# Editing a minibinder against tRNA delta(2)-isopentenylpyrophosphate transferase

The target is tRNA delta(2)-isopentenylpyrophosphate transferase from Gracilibacillus boraciitolerans.

Target sequence: MTDYQRTQQSDSKYDFRIIGLEMNRKLLYERINKRVDQMIENGLIEEVNHYYQKGLADSQALRGIGYKEIIPYLQGEQSLEMTVELLKRNSRRFAKRQYTWFKNKMPVEWYPITEDNQEQVFQNILLDLEGFYKER

Starting binder: MIKIKEKEYKDENGDIVISVVMRDDDAGILIIMVVRFKEGEDAEEVRKLLKKYVSEFKEGLKEFFKNI

Predicted starting complex, target first:
């Protein structure tokens, strides 16, 4: 009977998964380069010029990727072609540093993707999540 | 551009399921967190852990911008 005097506590019972998509380097860089081209087409330079003309060139609003590369172009110190190349290069470098940071800071189950398997991997992740819920 | 979407629902066994999709298209990062736990058990611990990782996702992006 003495064993029944112990207070029983429920242990925490939860299932936690962190899933990340890992793009191969060539695919990642190609997408970044295309996105930069799209950002330019969608008015990135005009947006930066708007803040620049208001005297906000050093403001916190212009601390995002892209803004500091464009200011020398607006000042006439850099060609457009060089500006785009720097923007693409720095965006690729930033993405690599972010990716490395997350791999080291979070217990992520990484699923590699390629150009040919993005949809299939995404569907496999959905099935894994569905099975995760059902098995418990 | 950080985008975070959270969904919460109960499954057919009455367990609470939370999914959090965190993405930044500029960095090419997509992270999905999924947790399942029994209602009334350690909900505060689970929600705190989710907030921690959301905060670490945001912090990681801010730290790189500060150092560029």
């Amino acid at each position: 009977m003495t064993d029944y005097q112990r207070t029983q506590q429920s242990d925490s019972k939860y299932d936690f998964r962190i899933i990340g998509l890992e793009m191969n380097r060539k695919l990642l860089y190609e997408r970044i380069n295309k996105r930069v081209d799209q950002m330019i087409e969608n008015g990135l330079i005009e947006e930066v010029n708007h803040y620049y003309q208001k005297g906000l060139a050093d403001s916190q609003a212009l601390r995002g990727i892209g803004y500091k590369e464009i200011i020398p172009y607006l000042q006439g110190e850099q060609s457009l072609e060089m500006t785009v190349e720097l923007l693409k290069r720095n965006s690729r470098r930033f993405a690599k540093r972010q990716y490395t940071w997350f791999k080291n800071k979070m217990p992520v189950e990484w699923y590699p993707i390629t150009e040919d398997n993005q949809e299939q991997v995404f569907q496999n992740i959905l099935l894994d999540l569905e099975g995760f819920y059902k098995e418990r | 551009m950080i985008k975070i979407k959270e969904k919460e629902y109960k499954d057919e066994n009455g367990d609470i399921v939370i999914s959090v999709v965190m993405r930044d298209d500029d960095a090419g990062i997509l992270i999905i967190m999924v947790v399942r736990f029994k209602e009334g058990e350690d909900a505060e611990e689970v929600r705190k852990l989710l907030k921690k990782y959301v905060s670490e996702f945001k912090e990681g992006l801010k730290e790189f911008f500060k150092n560029i």

All structures and effects described here come from computation, not from experiment.

## The binder's helix and third strand

Q: What does E to Q at position 56, in the binder's helix, do?

A: Computed binding stays about level, so the starting design remains the template on which edits are made. E56 only grazes the target around W101 and K105, while Q56 rests against W101. The negative charge seems dispensable.

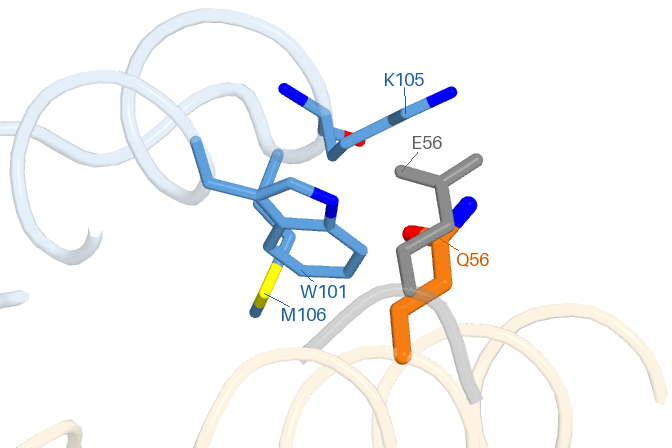
E to Q at position 56 near target W101, K105 and M106, with the old side chain gray, the new one orange and target residues blue. In every panel, a dashed line is a polar contact in that particular model; only those that persist from model to model count as bonds in the text.

Q: What about L to I at position 30 and R to M at position 36, in the third strand?

A: The modelled interface deteriorates, and both edits are dropped. Both positions keep their backbone hydrogen bonds to the target. However, M36 loses arginine's salt bridge to target D15 and its contacts with F132, Y133 and R136. That loss may matter, though the edits are not tested separately.

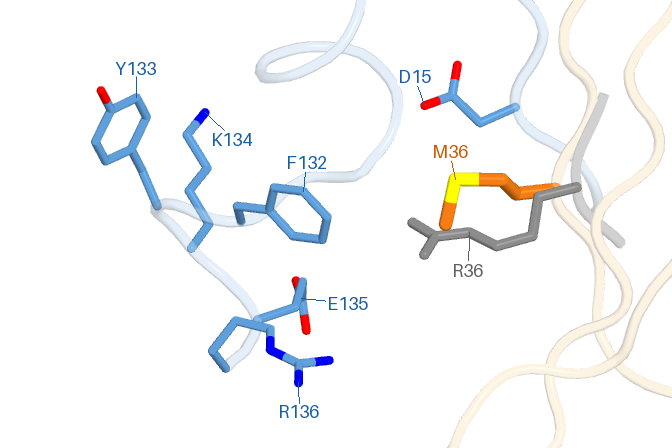
R to M at position 36, with target D15 and F132 through R136.

## The turn into the third strand

Q: How does the binder respond to D to N at position 26, G to R at 28 and I to V at 31?

A: The combination is predicted to impair binding, and the template stands. N26 gains a hydrogen bond to target R35, but the new R28 puts a positive charge beside that same arginine. The shorter V31 no longer reaches target F102 and W110. Repulsion and lost hydrophobic contact could both contribute.

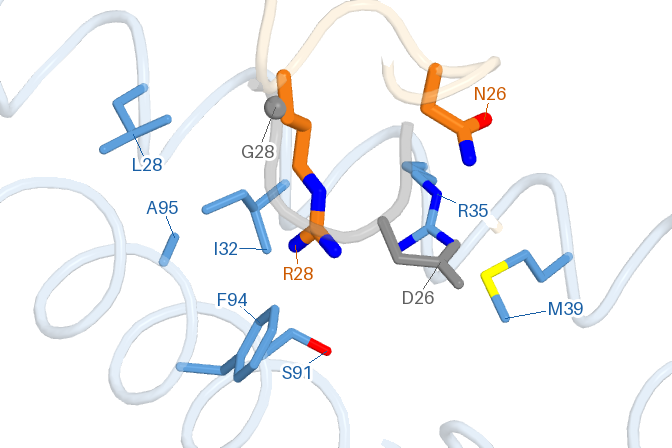
G to R at position 28 and D to N at 26, near target L28, I32 and R35.

Q: What happens with G to F at position 28 alone?

A: Computed binding goes up, and this design becomes the template. Glycine hardly meets the target, whereas the phenylalanine ring lies against its L28, R31, I32 and R35. The ring probably covers a vacant patch formed by hydrophobic side chains and the greasy stems of the arginines.

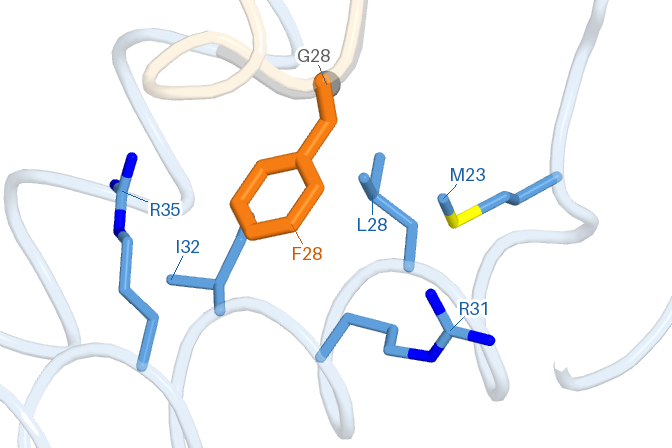
G to F at position 28, among target M23, L28, R31, I32 and R35.

Q: This round pairs A to T at position 27, in the turn, with F to A at 64, in the helix. What follows?

A: The modelled interaction gets stronger, and both edits join the template. T27 settles against target F94, A95 and Q98, which alanine at most brushed. A64 gives up the ring's contact with target I65 but keeps F94 and adds Q98. A smaller residue may let the helix sit closer, but neither edit can take sole credit.

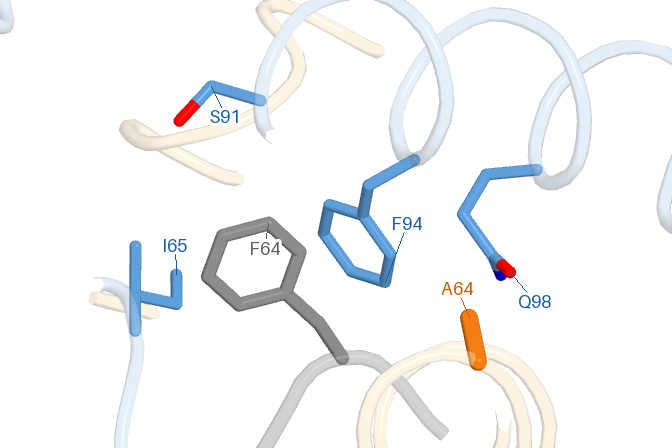
F to A at position 64, near target I65, S91, F94 and Q98.

## The strand pairing and the ends of the helix

Q: What comes of I to L at position 31, I to T at 32 and M to L at 33, in the third strand?

A: Computed binding goes down, so none is kept. L31 retains its contacts and adds target V108, while L33 still meets F16 and I18. T32 keeps its backbone pairing with target I19 but loses F122, which makes this smaller, polar side chain the likeliest cause.

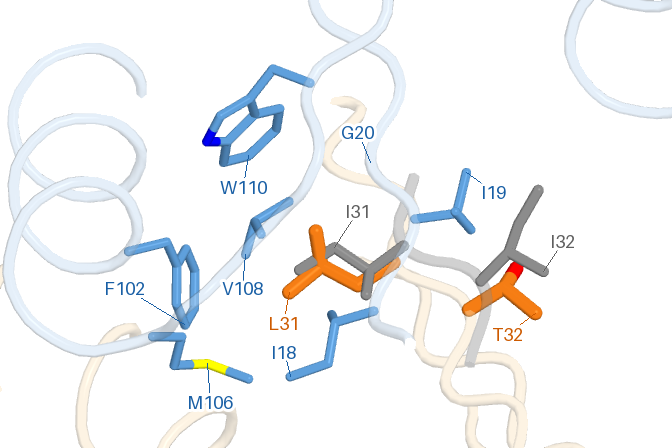
I to L at position 31 and I to T at 32, with target I18, I19, F102, V108 and W110.

Q: What of D to Y at position 42, just before the helix, with L to T at 61 and F to K at 65?

A: The modelled interface improves, and all three enter the template. Y42 adds target Y14 to aspartate's contact with K13. T61 leaves target F102, touches F94 and hydrogen-bonds to Q98, as binder D24 and T27 now also do. K65 meets target F94, where phenylalanine met I65. Polar partners plausibly suit the Q98 amide, though the gain belongs to the set.

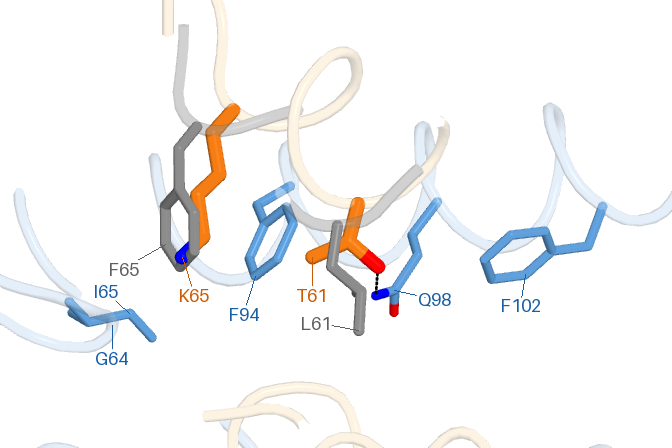
L to T at position 61 and F to K at 65, near target I65, F94, Q98 and F102.

Q: How do M to A at position 1, I to V at 32 and A to V at 64 fare?

A: The modelled interaction gets much weaker, and the edits are discarded. Position 1 has no lasting target contact either way. V32, like threonine before it, loses target F122. V64 loses its contact and backbone hydrogen bond with target R97, and binder K66 loses its bond there too. Branched valine, a poor helix former, may disturb this end of the helix.

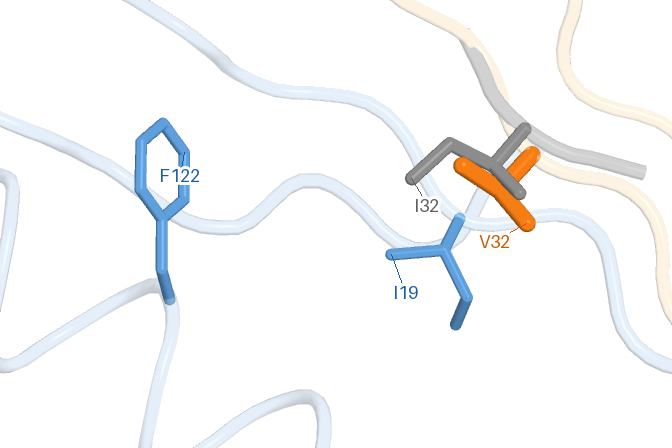
I to V at position 32, beside target I19 and F122.

Q: What results from D to N at position 25, V to R at 35 and E to N at 45, in the turn, strand and helix respectively?

A: The modelled interface deteriorates severely, with no reliable binding pose, so the template is retained. There, V35 lies against target Y14 and F16, E45 forms a salt bridge to K13, and D25's backbone bonds to R35. Forcing a long, charged arginine against the aromatics could be disruptive, as could losing the salt bridge, but the new contacts are unknown.

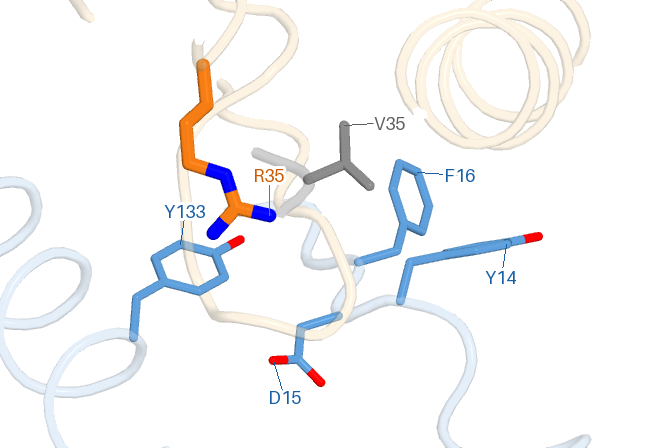
V to R at position 35, laid onto the earlier design's pose, with target Y14, D15, F16 and Y133.

## The turn, the strands and the tail

Q: What is the effect of M to V at position 22, in the second strand, F to N at 28 and E to D at 56?

A: These edits are predicted to impair binding and are left behind. N28 still touches target M23 and R31 but gives up L28, I32 and R35, consistent with that patch preferring a hydrophobic residue. The shorter D56 loses a hydrogen bond to target W101, which may add to the cost. Position 22 has almost no contact to lose.

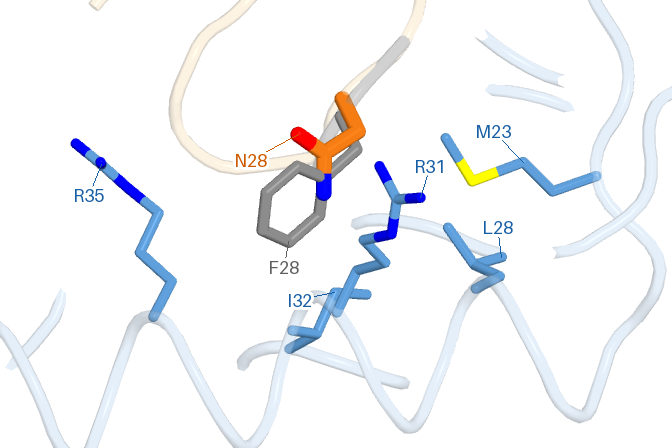
F to N at position 28, among target M23, L28, R31, I32 and R35.

Q: What do V to A at position 34, in the third strand, and K to R at 38, just beyond it, do?

A: Computed binding hardly moves, and the template stays. A34 keeps the backbone pairing with target R17 and trades L129 for F132, so the backbone may matter most here. Neither residue at 38 engages the target consistently.

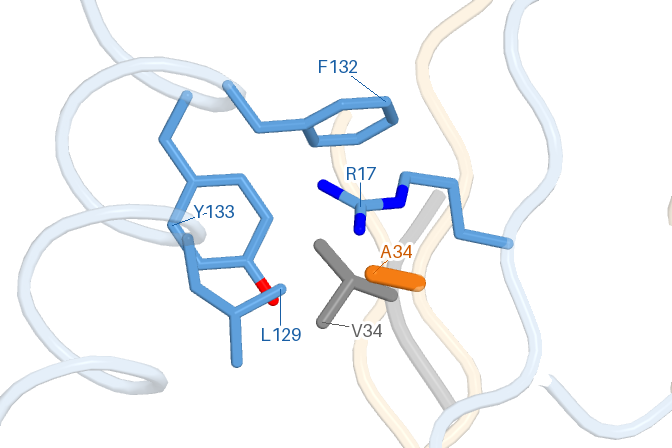
V to A at position 34, with target R17, L129, F132 and Y133.

Q: And I to V at position 68, the binder's C-terminus?

A: The modelled interaction is about as strong as before, so isoleucine stays. Valine preserves the backbone bond to target K68 and the contact with R93, exchanging N90 and R97 for F94. The tail seems to accept either.

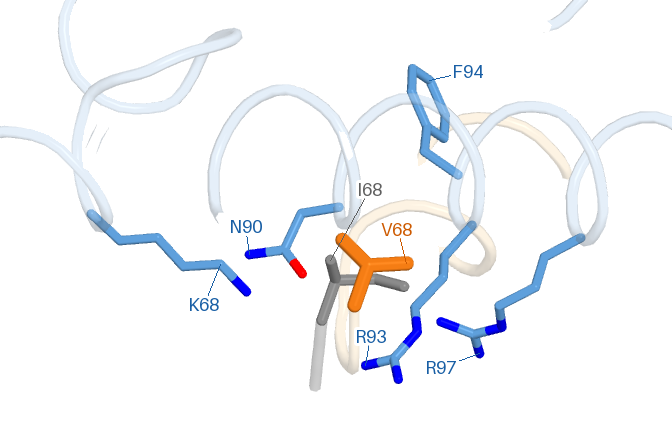
I to V at position 68, near target K68, N90, R93, F94 and R97.

Q: What happens with Y to W at position 9, in the first strand, and N to H at 13, in the following loop?

A: No real change in binding is predicted, and neither edit is adopted. Position 9 has no persistent contact in either form. H13 newly touches target R136 and bonds to its backbone, but this contact at the target's chain end apparently adds little.

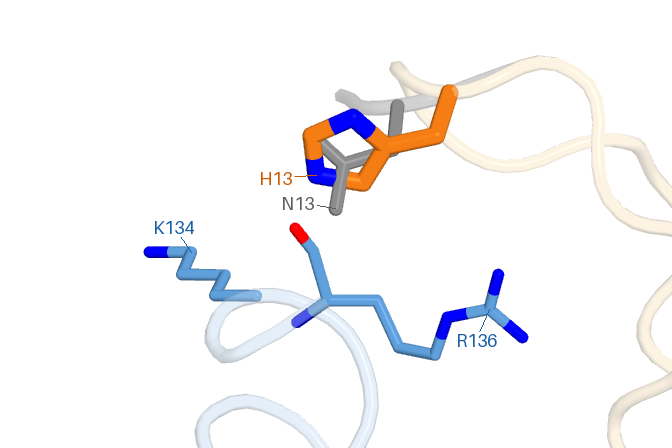
N to H at position 13, near target K134 and R136.

Q: How about T to N at position 27, F to V at 28 and R to V at 36?

A: The modelled interface holds roughly steady, and the template is unchanged. N27 keeps the hydrogen bond to target Q98. V28 covers less of the patch but retains target L28 and gains a backbone bond to Y99. In this template, binder R36 already lacks its salt bridge and sits near the like-charged target R136, so valine may sacrifice little. Gains and losses could be cancelling.

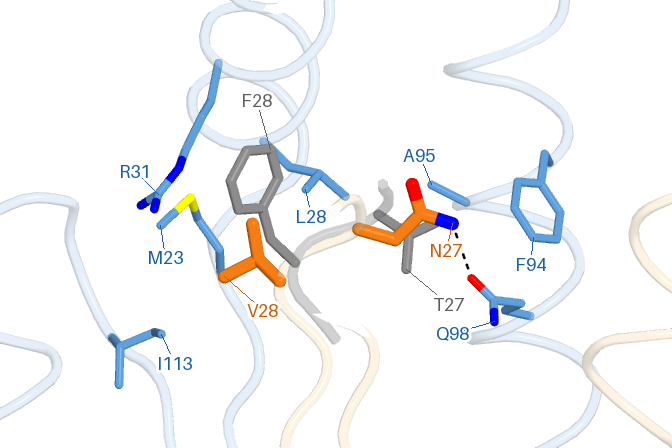
F to V at position 28 and T to N at 27, near target M23, L28, R31, F94, A95 and Q98.

Q: What does I to L at position 31 do by itself?

A: Computed binding is essentially the same, and isoleucine is kept. Leucine meets target F102, M106 and W110 just as well and adds V108. This suggests that the setback in its earlier round came from position 32 or 33.

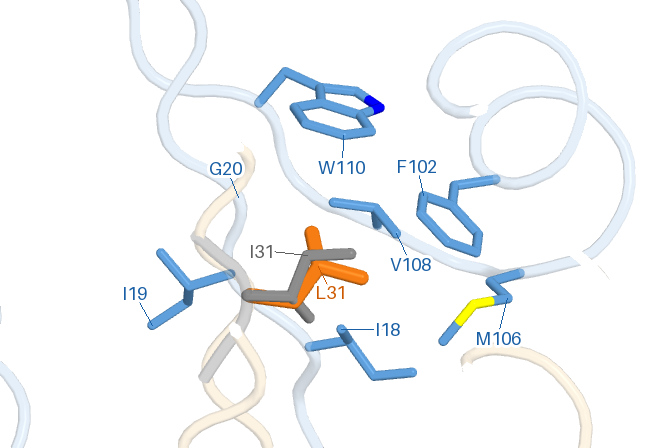
I to L at position 31, with target F102, M106, V108 and W110.

Q: What about F to W at position 28?

A: The modelled interaction gets neither stronger nor weaker to any real degree, so phenylalanine remains. Tryptophan covers target L28, R31, I32 and R35 but misses M23. The larger ring seems to find no extra useful surface.

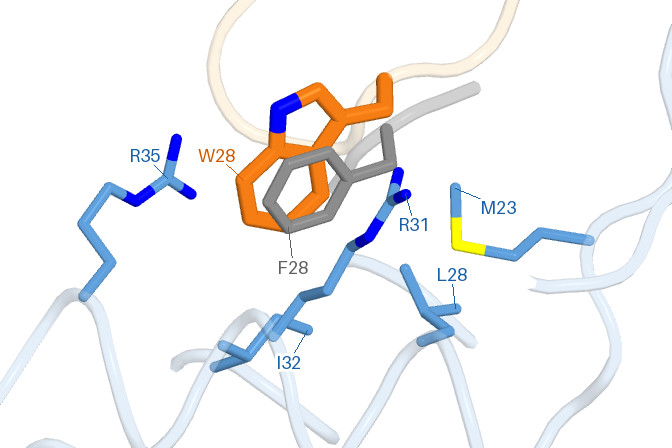
F to W at position 28, among target M23, L28, R31, I32 and R35.

## The whole interface

The best design is the template from round seven, predicted to bind far better than the start, with a confidently modelled interface. It carries T27, F28, Y42, T61, A64 and K65.

Its sequence: MIKIKEKEYKDENGDIVISVVMRDDDTFILIIMVVRFKEGEYAEEVRKLLKKYVSEFKEGTKEAKKNI

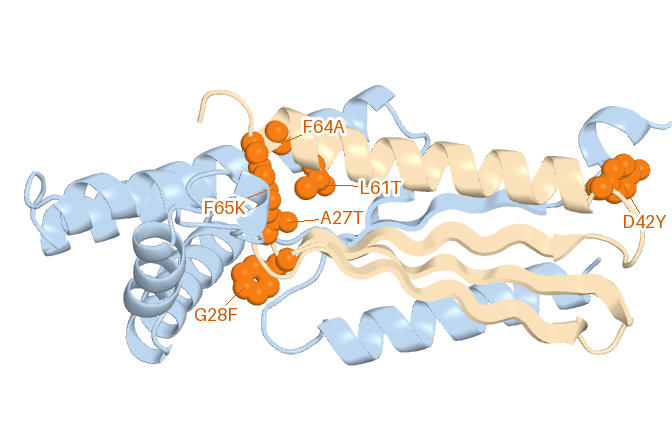
The final complex, with the target pale blue, the binder pale orange and side chains that differ from the start as orange spheres.

The predictions favor a binder strand whose positions 30, 32, 34 and 36 pair through the backbone with target L21, I19, R17 and D15. Its side chains are best kept hydrophobic: isoleucine or leucine at 31 for target F102 and W110, isoleucine at 32 to reach F122, and valine at 35 against Y14 and F16.

The best-supported single gain is an aromatic ring at binder position 28, over target L28, R31, I32 and R35. As parts of combined edits, the models also favor small polar residues at 27 and 61 around target Q98, alanine at 64 beside R97, and tyrosine at 42 near K13 and Y14.

They argue against arginine or asparagine at 28, shorter side chains at 32, valine at 64, and arginine at 35 together with the loss of E45, although each of these warnings comes from a round with several edits.